The target is integration host factor from Actinomycetes, a DNA-binding protein, and the sequence used here may represent just one domain of it. The binding site spans helical surfaces and a short loop, mixing polar side chains with small hydrophobic patches. Every structure and outcome below is a computational prediction, and none comes from an experiment.

The target sequence is: MPPVPRLTSEQRQAALEKAKLLRQQRTALLAAVKDGVITLPGVLEQAAADPDGAAARTRVRLLLRSLPGFGPVSAQRLMDEVGISDTRRVRGLGERQRNLLVAAVER

The starting design, an 85-residue minibinder, is: SSALVDELAQRMVEKLRRRPGKGSPVIRLTGIKFALKHLRYEAREELKAKGGRSGEAKAKIELYTAMVKVAEAMIEEAVEEEKRQ

Predicted complex (target, then binder):
């Protein structure tokens, strides 16, 4: 197990500020998805454009259950059908999986 | 983008910023950025559907790109302001 570096006070504060920003980005993204402002293909496009961004880092399960008309049960059912693990992030989706998700959501 | 497009982008994002919304300034501005990126995506899809031959779609893409940059700058300012309380 590699050693974990000890953080200075400045490094710890920067990590806390980064964590806050990441939470704010996630909140803004999921609200936009829930309100129908951003569609699933739109989220996938944003993730492709920025693999380190909020769209790319989002858990697939959380994204799907935030879509209008989806809940925890329907999101899980779709993930099982496509073969997507419960911990998968959007950036970890393959092209086939992305196409299957879009097709299922747009029915 | 042209200076005219940049000026218009600044004015449009400032107008969006003044709209009421939930959450901190960082959350609200980030939501604006996500919405603008989505509008740009739709304009890119429109351009592809028209075989790359739409001046209107190209203009939208240019404008939304400039607006995203404005929103990004405003987000950075809002983040720094939150650090000061």
């Amino acid at each position: 197990m590699p050693p974990v570096p000890r953080l200075t006070s400045e490094q710890r504060q920067a990590a806390l500020e980064k964590a806050k920003l990441l939470r704010q980005q996630r909140t803004a993204l999921l609200a936009a998805v829930k309100d129908g402002v951003i569609t699933l293909p739109g989220v996938l496009e944003q993730a492709a454009a920025d693999p380190d961004g909020a769209a790319a880092r989002t858990r697939v399960r959380l994204l799907l259950r935030s879509l209008p008309g989806f809940g925890p049960v329907s999101a899980q059912r779709l993930m099982d059908e496509v073969g997507i693990s419960d911990t998968r992030r959007v950036r970890g989706l393959g092209e086939r999986q992305r196409n299957l998700l879009v097709a299922a959501v747009e029915r | 983008s042209s200076a005219l497009v940049d000026e218009l982008a600044q004015r449009m994002v400032e107008k969006l910023r003044r709209r009421p919304g939930k959450g901190s300034p960082v959350i609200r501005l980030t939501g604006i950025k996500f919405a603008l990126k989505h509008l740009r995506y739709e304009a890119r899809e429109e351009l592809k559907a028209k075989g790359g031959r739409s001046g209107e779609a190209k203009a939208k893409i240019e404008l939304y790109t400039a607006m995203v940059k404005v929103a990004e700058a405003m987000i950075e300012e809002a983040v720094e302001e939150e650090k000061r309380q």

Most of the binder's contacts come from its second helix. Val26, Ile27 and Thr30 lie against the target's stretch from Gln24 to Ala28, and Ser24, in the preceding loop, hydrogen-bonds to the target's Gln24. Further along, Phe34, Lys37, His38 and Tyr41 meet the target's Leu29, its loop residues Ile38 and Thr39, and its helix from Pro41 to Gln46. From the binder's third helix, Glu82 and Lys83 form salt bridges with the target's Lys20 and Glu17. All mutations are in the binder, and each variant is compared with the template, meaning the best design so far.

With Phe34Gln and Tyr41Ile, the binder ends up with far worse predicted binding. In the template, Phe34 rests on the target's Ala28, Leu29 and Ile38, while Tyr41 covers its Pro41, Gly42 and Glu45. The variant has no reliable bound pose, so there are no new contacts to inspect. Removing both rings plausibly strips away much buried surface, but the damage cannot be divided between them.

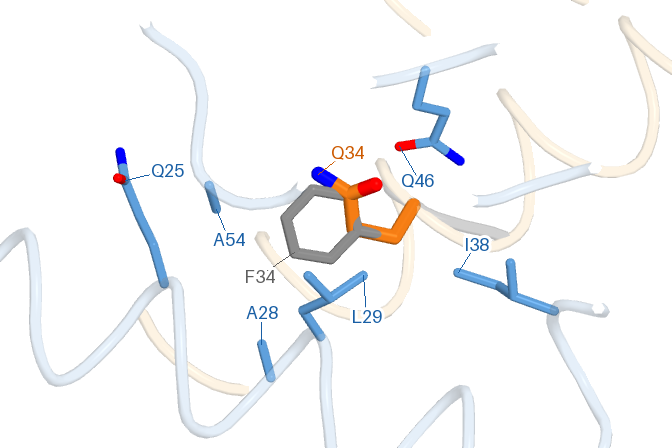
Phe34Gln, laid onto the template's pose near the target's Ala28, Leu29 and Ile38, with the old side chain in gray, the new one in orange and target residues in blue. Throughout, dashed lines are the polar contacts of just the one model drawn; a bond that most other predictions lack is treated as absent in the text.

Given Val26Leu, the model expects sharply diminished binding. The binder's Val26 sits against the target's Gln24, and with leucine the complex can no longer be placed with confidence. Both side chains are hydrophobic, so shape is the likelier problem: leucine reaches farther and may not fit the space that valine fills.

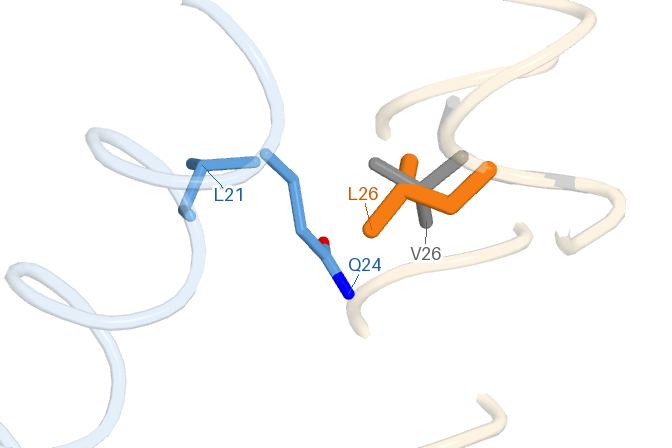
Val26Leu beside the target's Leu21 and Gln24.

Upon mutating Ile27 to leucine (Ile27Leu), the complex is predicted to form much less readily. Leucine touches the same target residues, Gln24, Thr27 and Ala28, but the binder's Ser24 and Glu82 both lose their hydrogen bonds to the target's Gln24. Moving the side chain's branch point may disturb the polar contacts around it, even though the size stays the same.

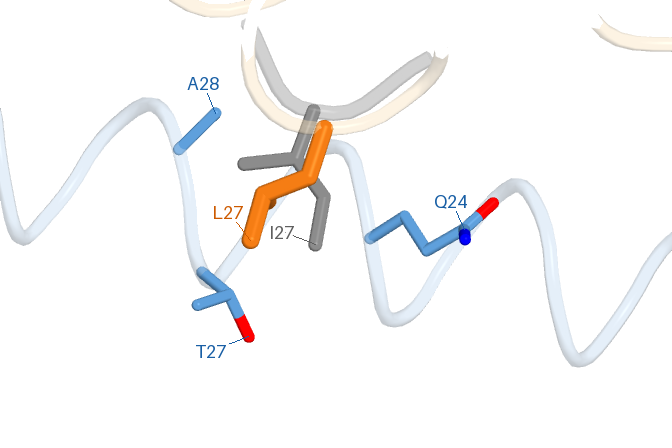
Ile27Leu against the target's Gln24, Thr27 and Ala28.

The variant carrying Lys33Met and Ala35Met shows a predicted gain in affinity. Binder position 33 has no stable contact with the target before or after. At position 35, alanine only grazes the target's Val37, whereas methionine settles against it. That added hydrophobic contact is an attractive explanation, although the mutations are not tested separately. Both enter the template.

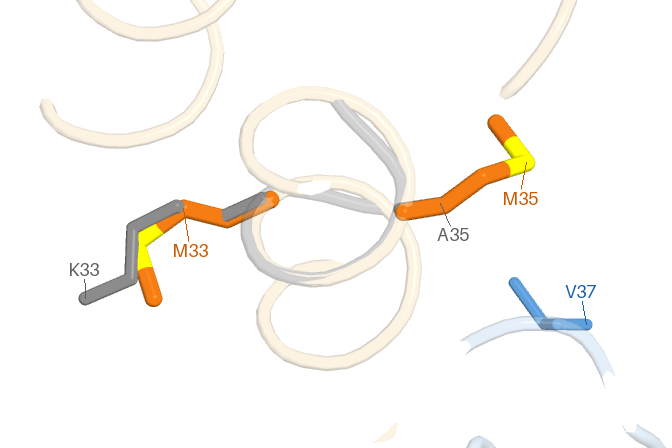
Ala35Met and Lys33Met, shown with the target's Val37.

The His38Asn variant is predicted to bind the target better. Histidine simply leans on the target's Ile38 and Thr39. Asparagine keeps the Ile38 contact and hydrogen-bonds to both the backbone and the side chain of Thr39. Loops often leave backbone groups without partners, and a small amide seems well suited to satisfying them here. Asn38 is carried forward.

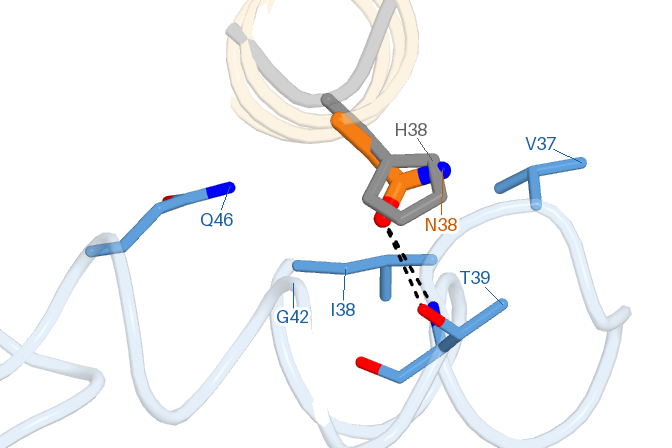
His38Asn beside the target's loop residues Val37, Ile38 and Thr39.

With Tyr41Arg and Glu82Trp, the modelled grip on the target is far looser than before. The mutations remove the binder's ring over the target's Pro41, Gly42 and Glu45, along with the carboxylate that pairs with its Lys20 and hydrogen-bonds to its Gln24. No dependable pose remains. Opposite ends of the interface change at once, and either change could be responsible.

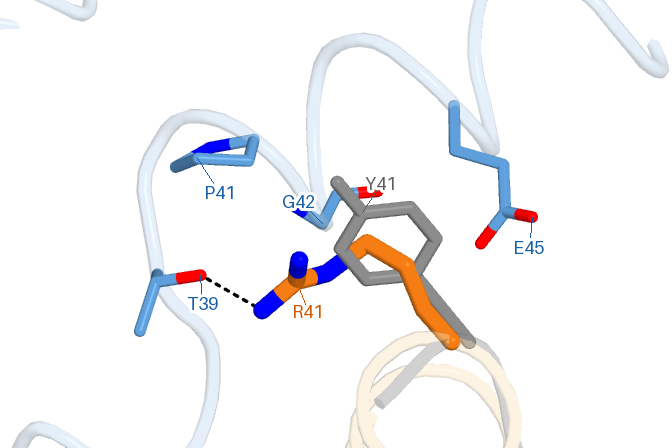
Tyr41Arg near the target's Pro41, Gly42 and Glu45.

As for Ile27Ala, the binder ends up binding far worse in the prediction, with no trustworthy pose. A methyl group presumably cannot span the target's Gln24, Thr27 and Ala28 as isoleucine does. Taken with the leucine result, this suggests that the position needs both the bulk and the particular shape of isoleucine.

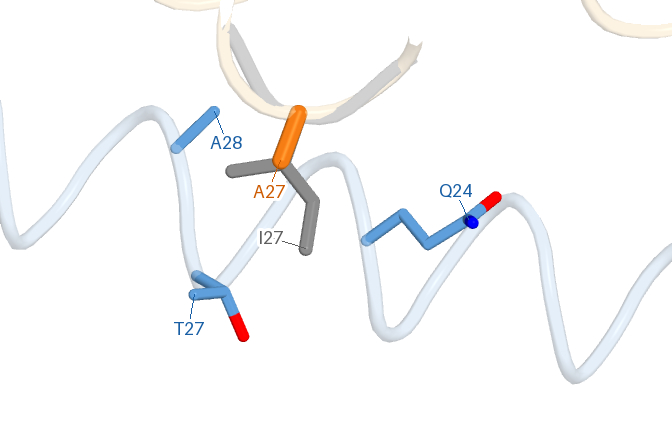
Ile27Ala, laid onto the template's pose, facing the target's Gln24, Thr27 and Ala28.

Given Thr30Phe and Lys37Gln, the model expects weaker binding. Threonine lies against the target's Gln25 and Ala28, while the larger ring leaves Ala28 and spreads over Leu21, Gln24 and Gln25. Gln37 stays on the target's Gln46 and adds a hydrogen bond, but the binder's Phe34 trades its backbone hydrogen bond to Gln46 for simple packing. The new contacts may come at the price of a shifted helix, though neither mutation can be singled out.

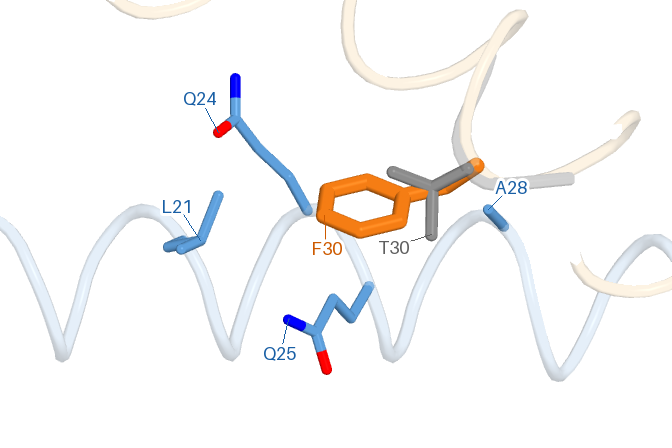
Thr30Phe among the target's Leu21, Gln24, Gln25 and Ala28.

Once Tyr41Leu and Glu42Val are introduced, the complex is expected to form less readily. Leucine retains the target's Pro41 and Glu45 but misses Gly42, and valine loses the glutamate's faint contact with the target's Thr39. The binder's Phe34 again gives up its backbone hydrogen bond to Gln46. Glycine leaves a flat patch on a helix, which a ring may cover better than a branched chain, but Val42 could also contribute to the loss.

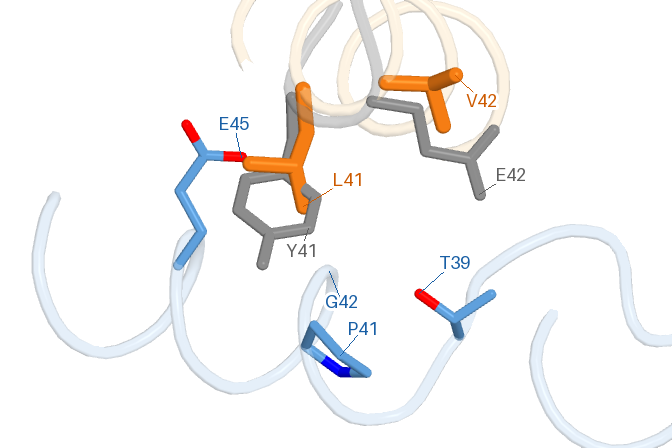
Tyr41Leu and Glu42Val opposite the target's Thr39, Pro41, Gly42 and Glu45.

Thr30Ser brings a predicted affinity gain. Serine gives up threonine's contact with the target's Ala28, but stays against Gln25 and now hydrogen-bonds to it. The binder's Phe34 also reaches Gln25. Dropping a methyl group may let the hydroxyl and the nearby ring settle more comfortably against the target helix. Ser30 joins the template.

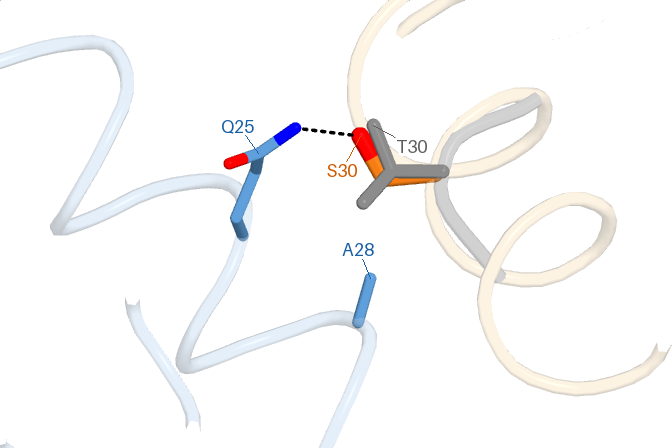
Thr30Ser next to the target's Gln25 and Ala28.

The Asn38Leu variant is predicted to bind the target far worse. Leucine resembles asparagine in size and still touches the target's Ile38, but it cannot hydrogen-bond to Thr39. The effect spreads along the binder's helix: Tyr41 loses the target's Pro41 and Gly42, and Arg44 loses a salt bridge that it makes in the template with the target's Glu45. Polar pairing with the loop appears to hold this end of the helix in place.

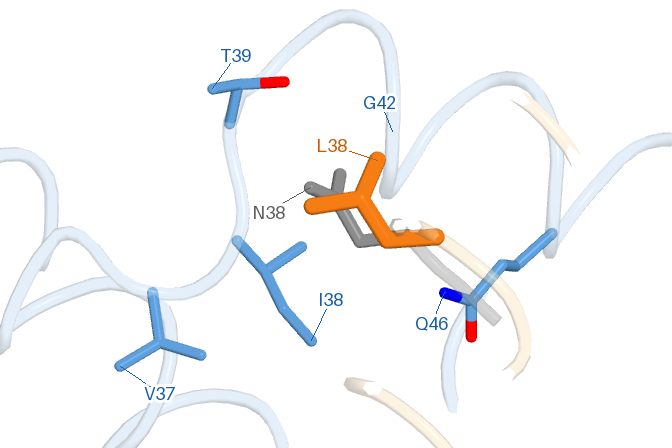
Asn38Leu beside the target's Ile38, Thr39 and Gly42.

With Met33Gln and Phe34Ser, the predicted grip is looser than before. Met33 only brushes the target's Gln25, and glutamine makes no lasting contact. Ser34 keeps the backbone hydrogen bond to the target's Gln46, which needs no particular side chain, but loses the ring's packing on Gln25, Ala28 and Leu29. The binder's Ser30 also loses its hydrogen bond. The vacated hydrophobic patch is the likeliest cause, though the pairing leaves that uncertain.

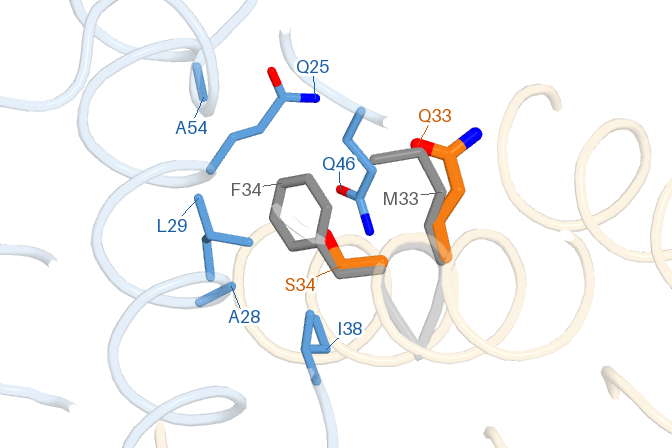
Phe34Ser and Met33Gln near the target's Gln25, Ala28, Leu29 and Gln46.

As for Lys37Leu with Asn38Asp, the binder ends up with much poorer computed binding. Leucine still lies against the target's Gln46, and aspartate reproduces asparagine's contacts with its Ile38 and Thr39. The only contact lost is the salt bridge from the binder's Arg44 to the target's Glu45. Together the mutations make the binder more negative near that glutamate, which may be unfavorable, but this variant cannot separate their effects.

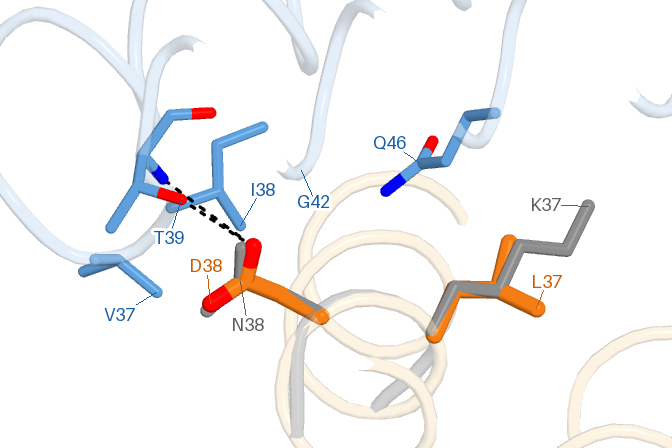
Asn38Asp and Lys37Leu with the target's Ile38, Thr39 and Gln46.

Given Lys37Leu together with Tyr41Trp, the model expects diminished binding. Leu37 remains on the target's Gln46, and tryptophan touches its Pro41 and Glu45 but not Gly42. The binder's Phe34 loses its backbone hydrogen bond to Gln46, and Asn38 loses its bond to the Thr39 side chain. The bigger ring may nudge the helix out of position, although the leucine could equally account for the decline.

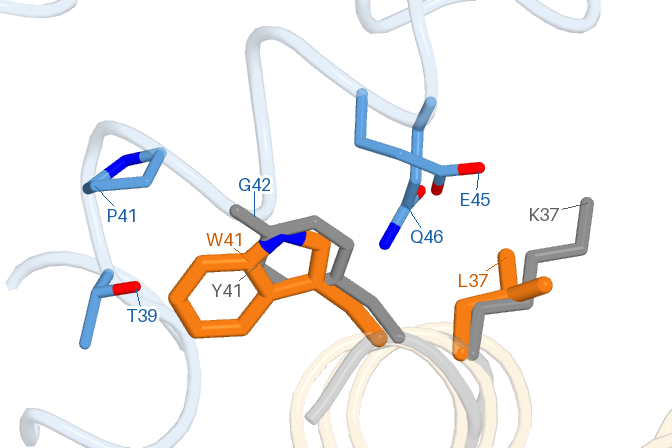
Tyr41Trp and Lys37Leu against the target's Pro41, Gly42, Glu45 and Gln46.

Upon introducing Lys37Leu alone, the complex is predicted to form far less readily. The contacts do not explain this: leucine touches the target's Gln46 as lysine does, and the binder's Asn38 even gains a hydrogen bond to the backbone of the target's Val37. Lysine's charge or flexibility may matter near the acidic Glu45. Since leucine is this costly on its own, the previous two variants cannot establish that Asp38 or Trp41 is harmful.

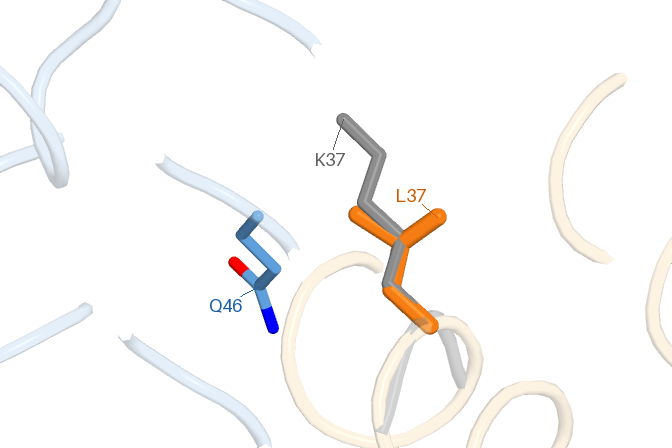
Lys37Leu beside the target's Gln46.

Met35Val leaves predicted affinity about level. Valine keeps the contact with the target's Val37 and adds one with Ile38, while the binder's Asn38 loses its hydrogen bond to the Thr39 side chain. These changes may offset each other, and either hydrophobic residue seems to serve here. The template keeps methionine.

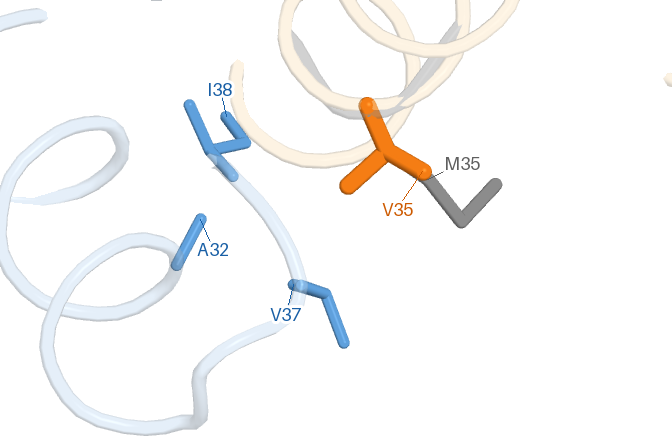
Met35Val near the target's Ala32, Val37 and Ile38.

The variant with Met33Asn and Lys37Arg is predicted to bind the target about as well as the template. Asparagine drops methionine's glancing contact with the target's Gln25, and arginine takes over lysine's place on Gln46. This fits a preference for a long, positive side chain at position 37. The binder's Ser30 loses its hydrogen bond with no evident net cost, so that bond may not be the whole of serine's advantage. Neither mutation is kept.

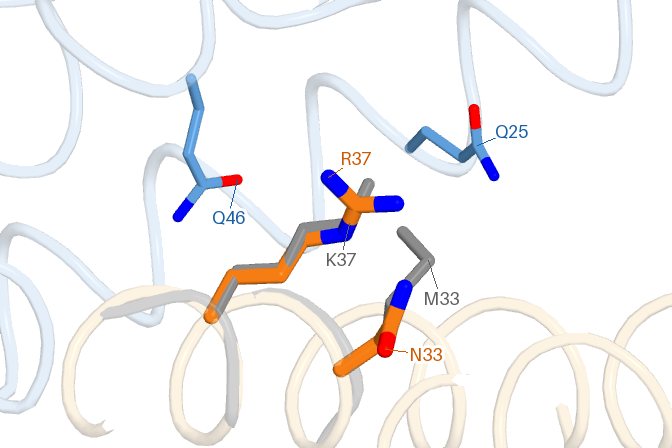
Lys37Arg and Met33Asn with the target's Gln25 and Gln46.

With Phe34Met and Lys37Met, the computed grip is much looser than before, and no convincing pose emerges. Methionine offers neither the flat ring that lies on the target's Gln25, Ala28 and Leu29 nor the positive charge beside its Gln46. Either loss would agree with earlier variants, and their shares are unknown.

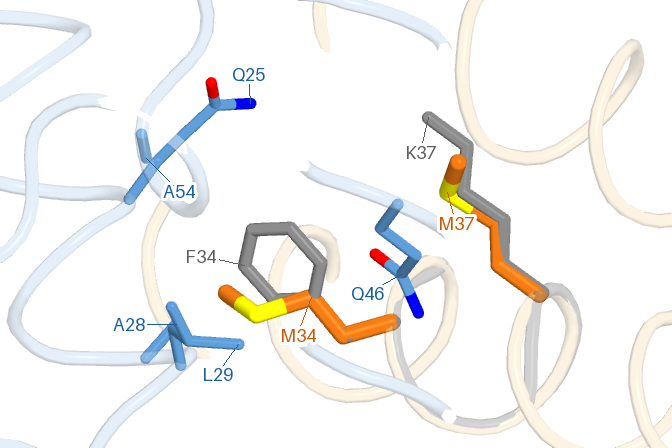
Phe34Met and Lys37Met, laid onto the template's pose, near the target's Gln25, Ala28, Leu29 and Gln46.

As for Gly31Leu, the binder ends up with about the same predicted binding. Glycine scarcely reaches the target's Ala28, and leucine only skims its Ala28, Ala31 and Ala32. There appears to be room for a larger side chain but little for it to hold, and the template retains glycine.

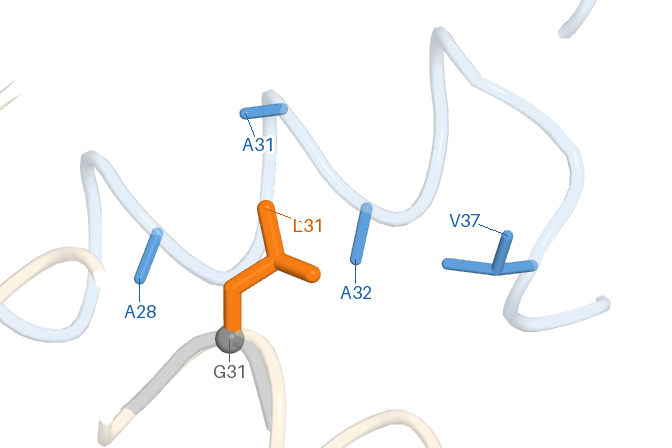
Gly31Leu facing the target's Ala28, Ala31 and Ala32.

The best design overall carries Thr30Ser, Lys33Met, Ala35Met and His38Asn. Its predicted binding is far better than that of the starting design, and its interface is modelled with confidence.

Its sequence is: SSALVDELAQRMVEKLRRRPGKGSPVIRLSGIMFMLKNLRYEAREELKAKGGRSGEAKAKIELYTAMVKVAEAMIEEAVEEEKRQ

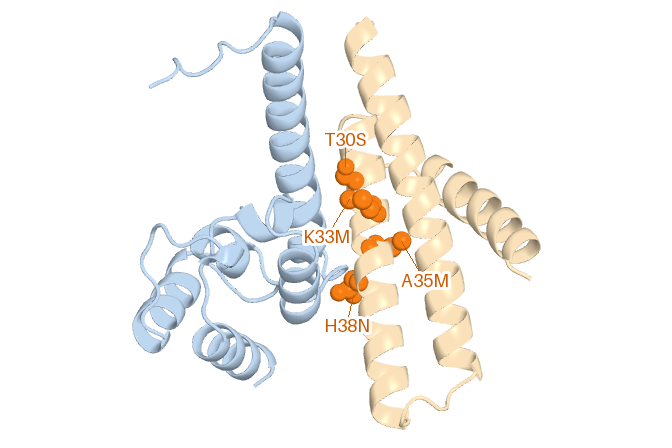
The final complex, with the target in pale blue, the binder in pale orange and the side chains that differ from the start as orange spheres.

Against this target, the predictions favor a helix whose side chains closely match the surface beneath them. Near the target's Gln24 to Ala28, they favor the beta-branched Val26 and Ile27, followed by a small hydroxyl at binder position 30. In the middle, they favor Phe34 over the target's Ala28 and Leu29, methionine or valine at position 35 against its Val37, and lysine or arginine at position 37 beside its Gln46. At the far end, they favor Asn38 hydrogen-bonding to the target's Thr39 and Tyr41 lying across its Pro41, Gly42 and Glu45. The evidence for positions 34 and 41 is less direct, since both change only alongside other mutations.

The binder's Arg44, Glu82 and Lys83 supply salt bridges at the edges, though none is tested alone, and positions 31 and 33 look tolerant. The predictions argue most clearly against shrinking Ile27 and against leucine at positions 26, 27, 37 or 38, where a side chain that keeps some or all of the old contacts, or looks like a mild substitution, can still fit poorly.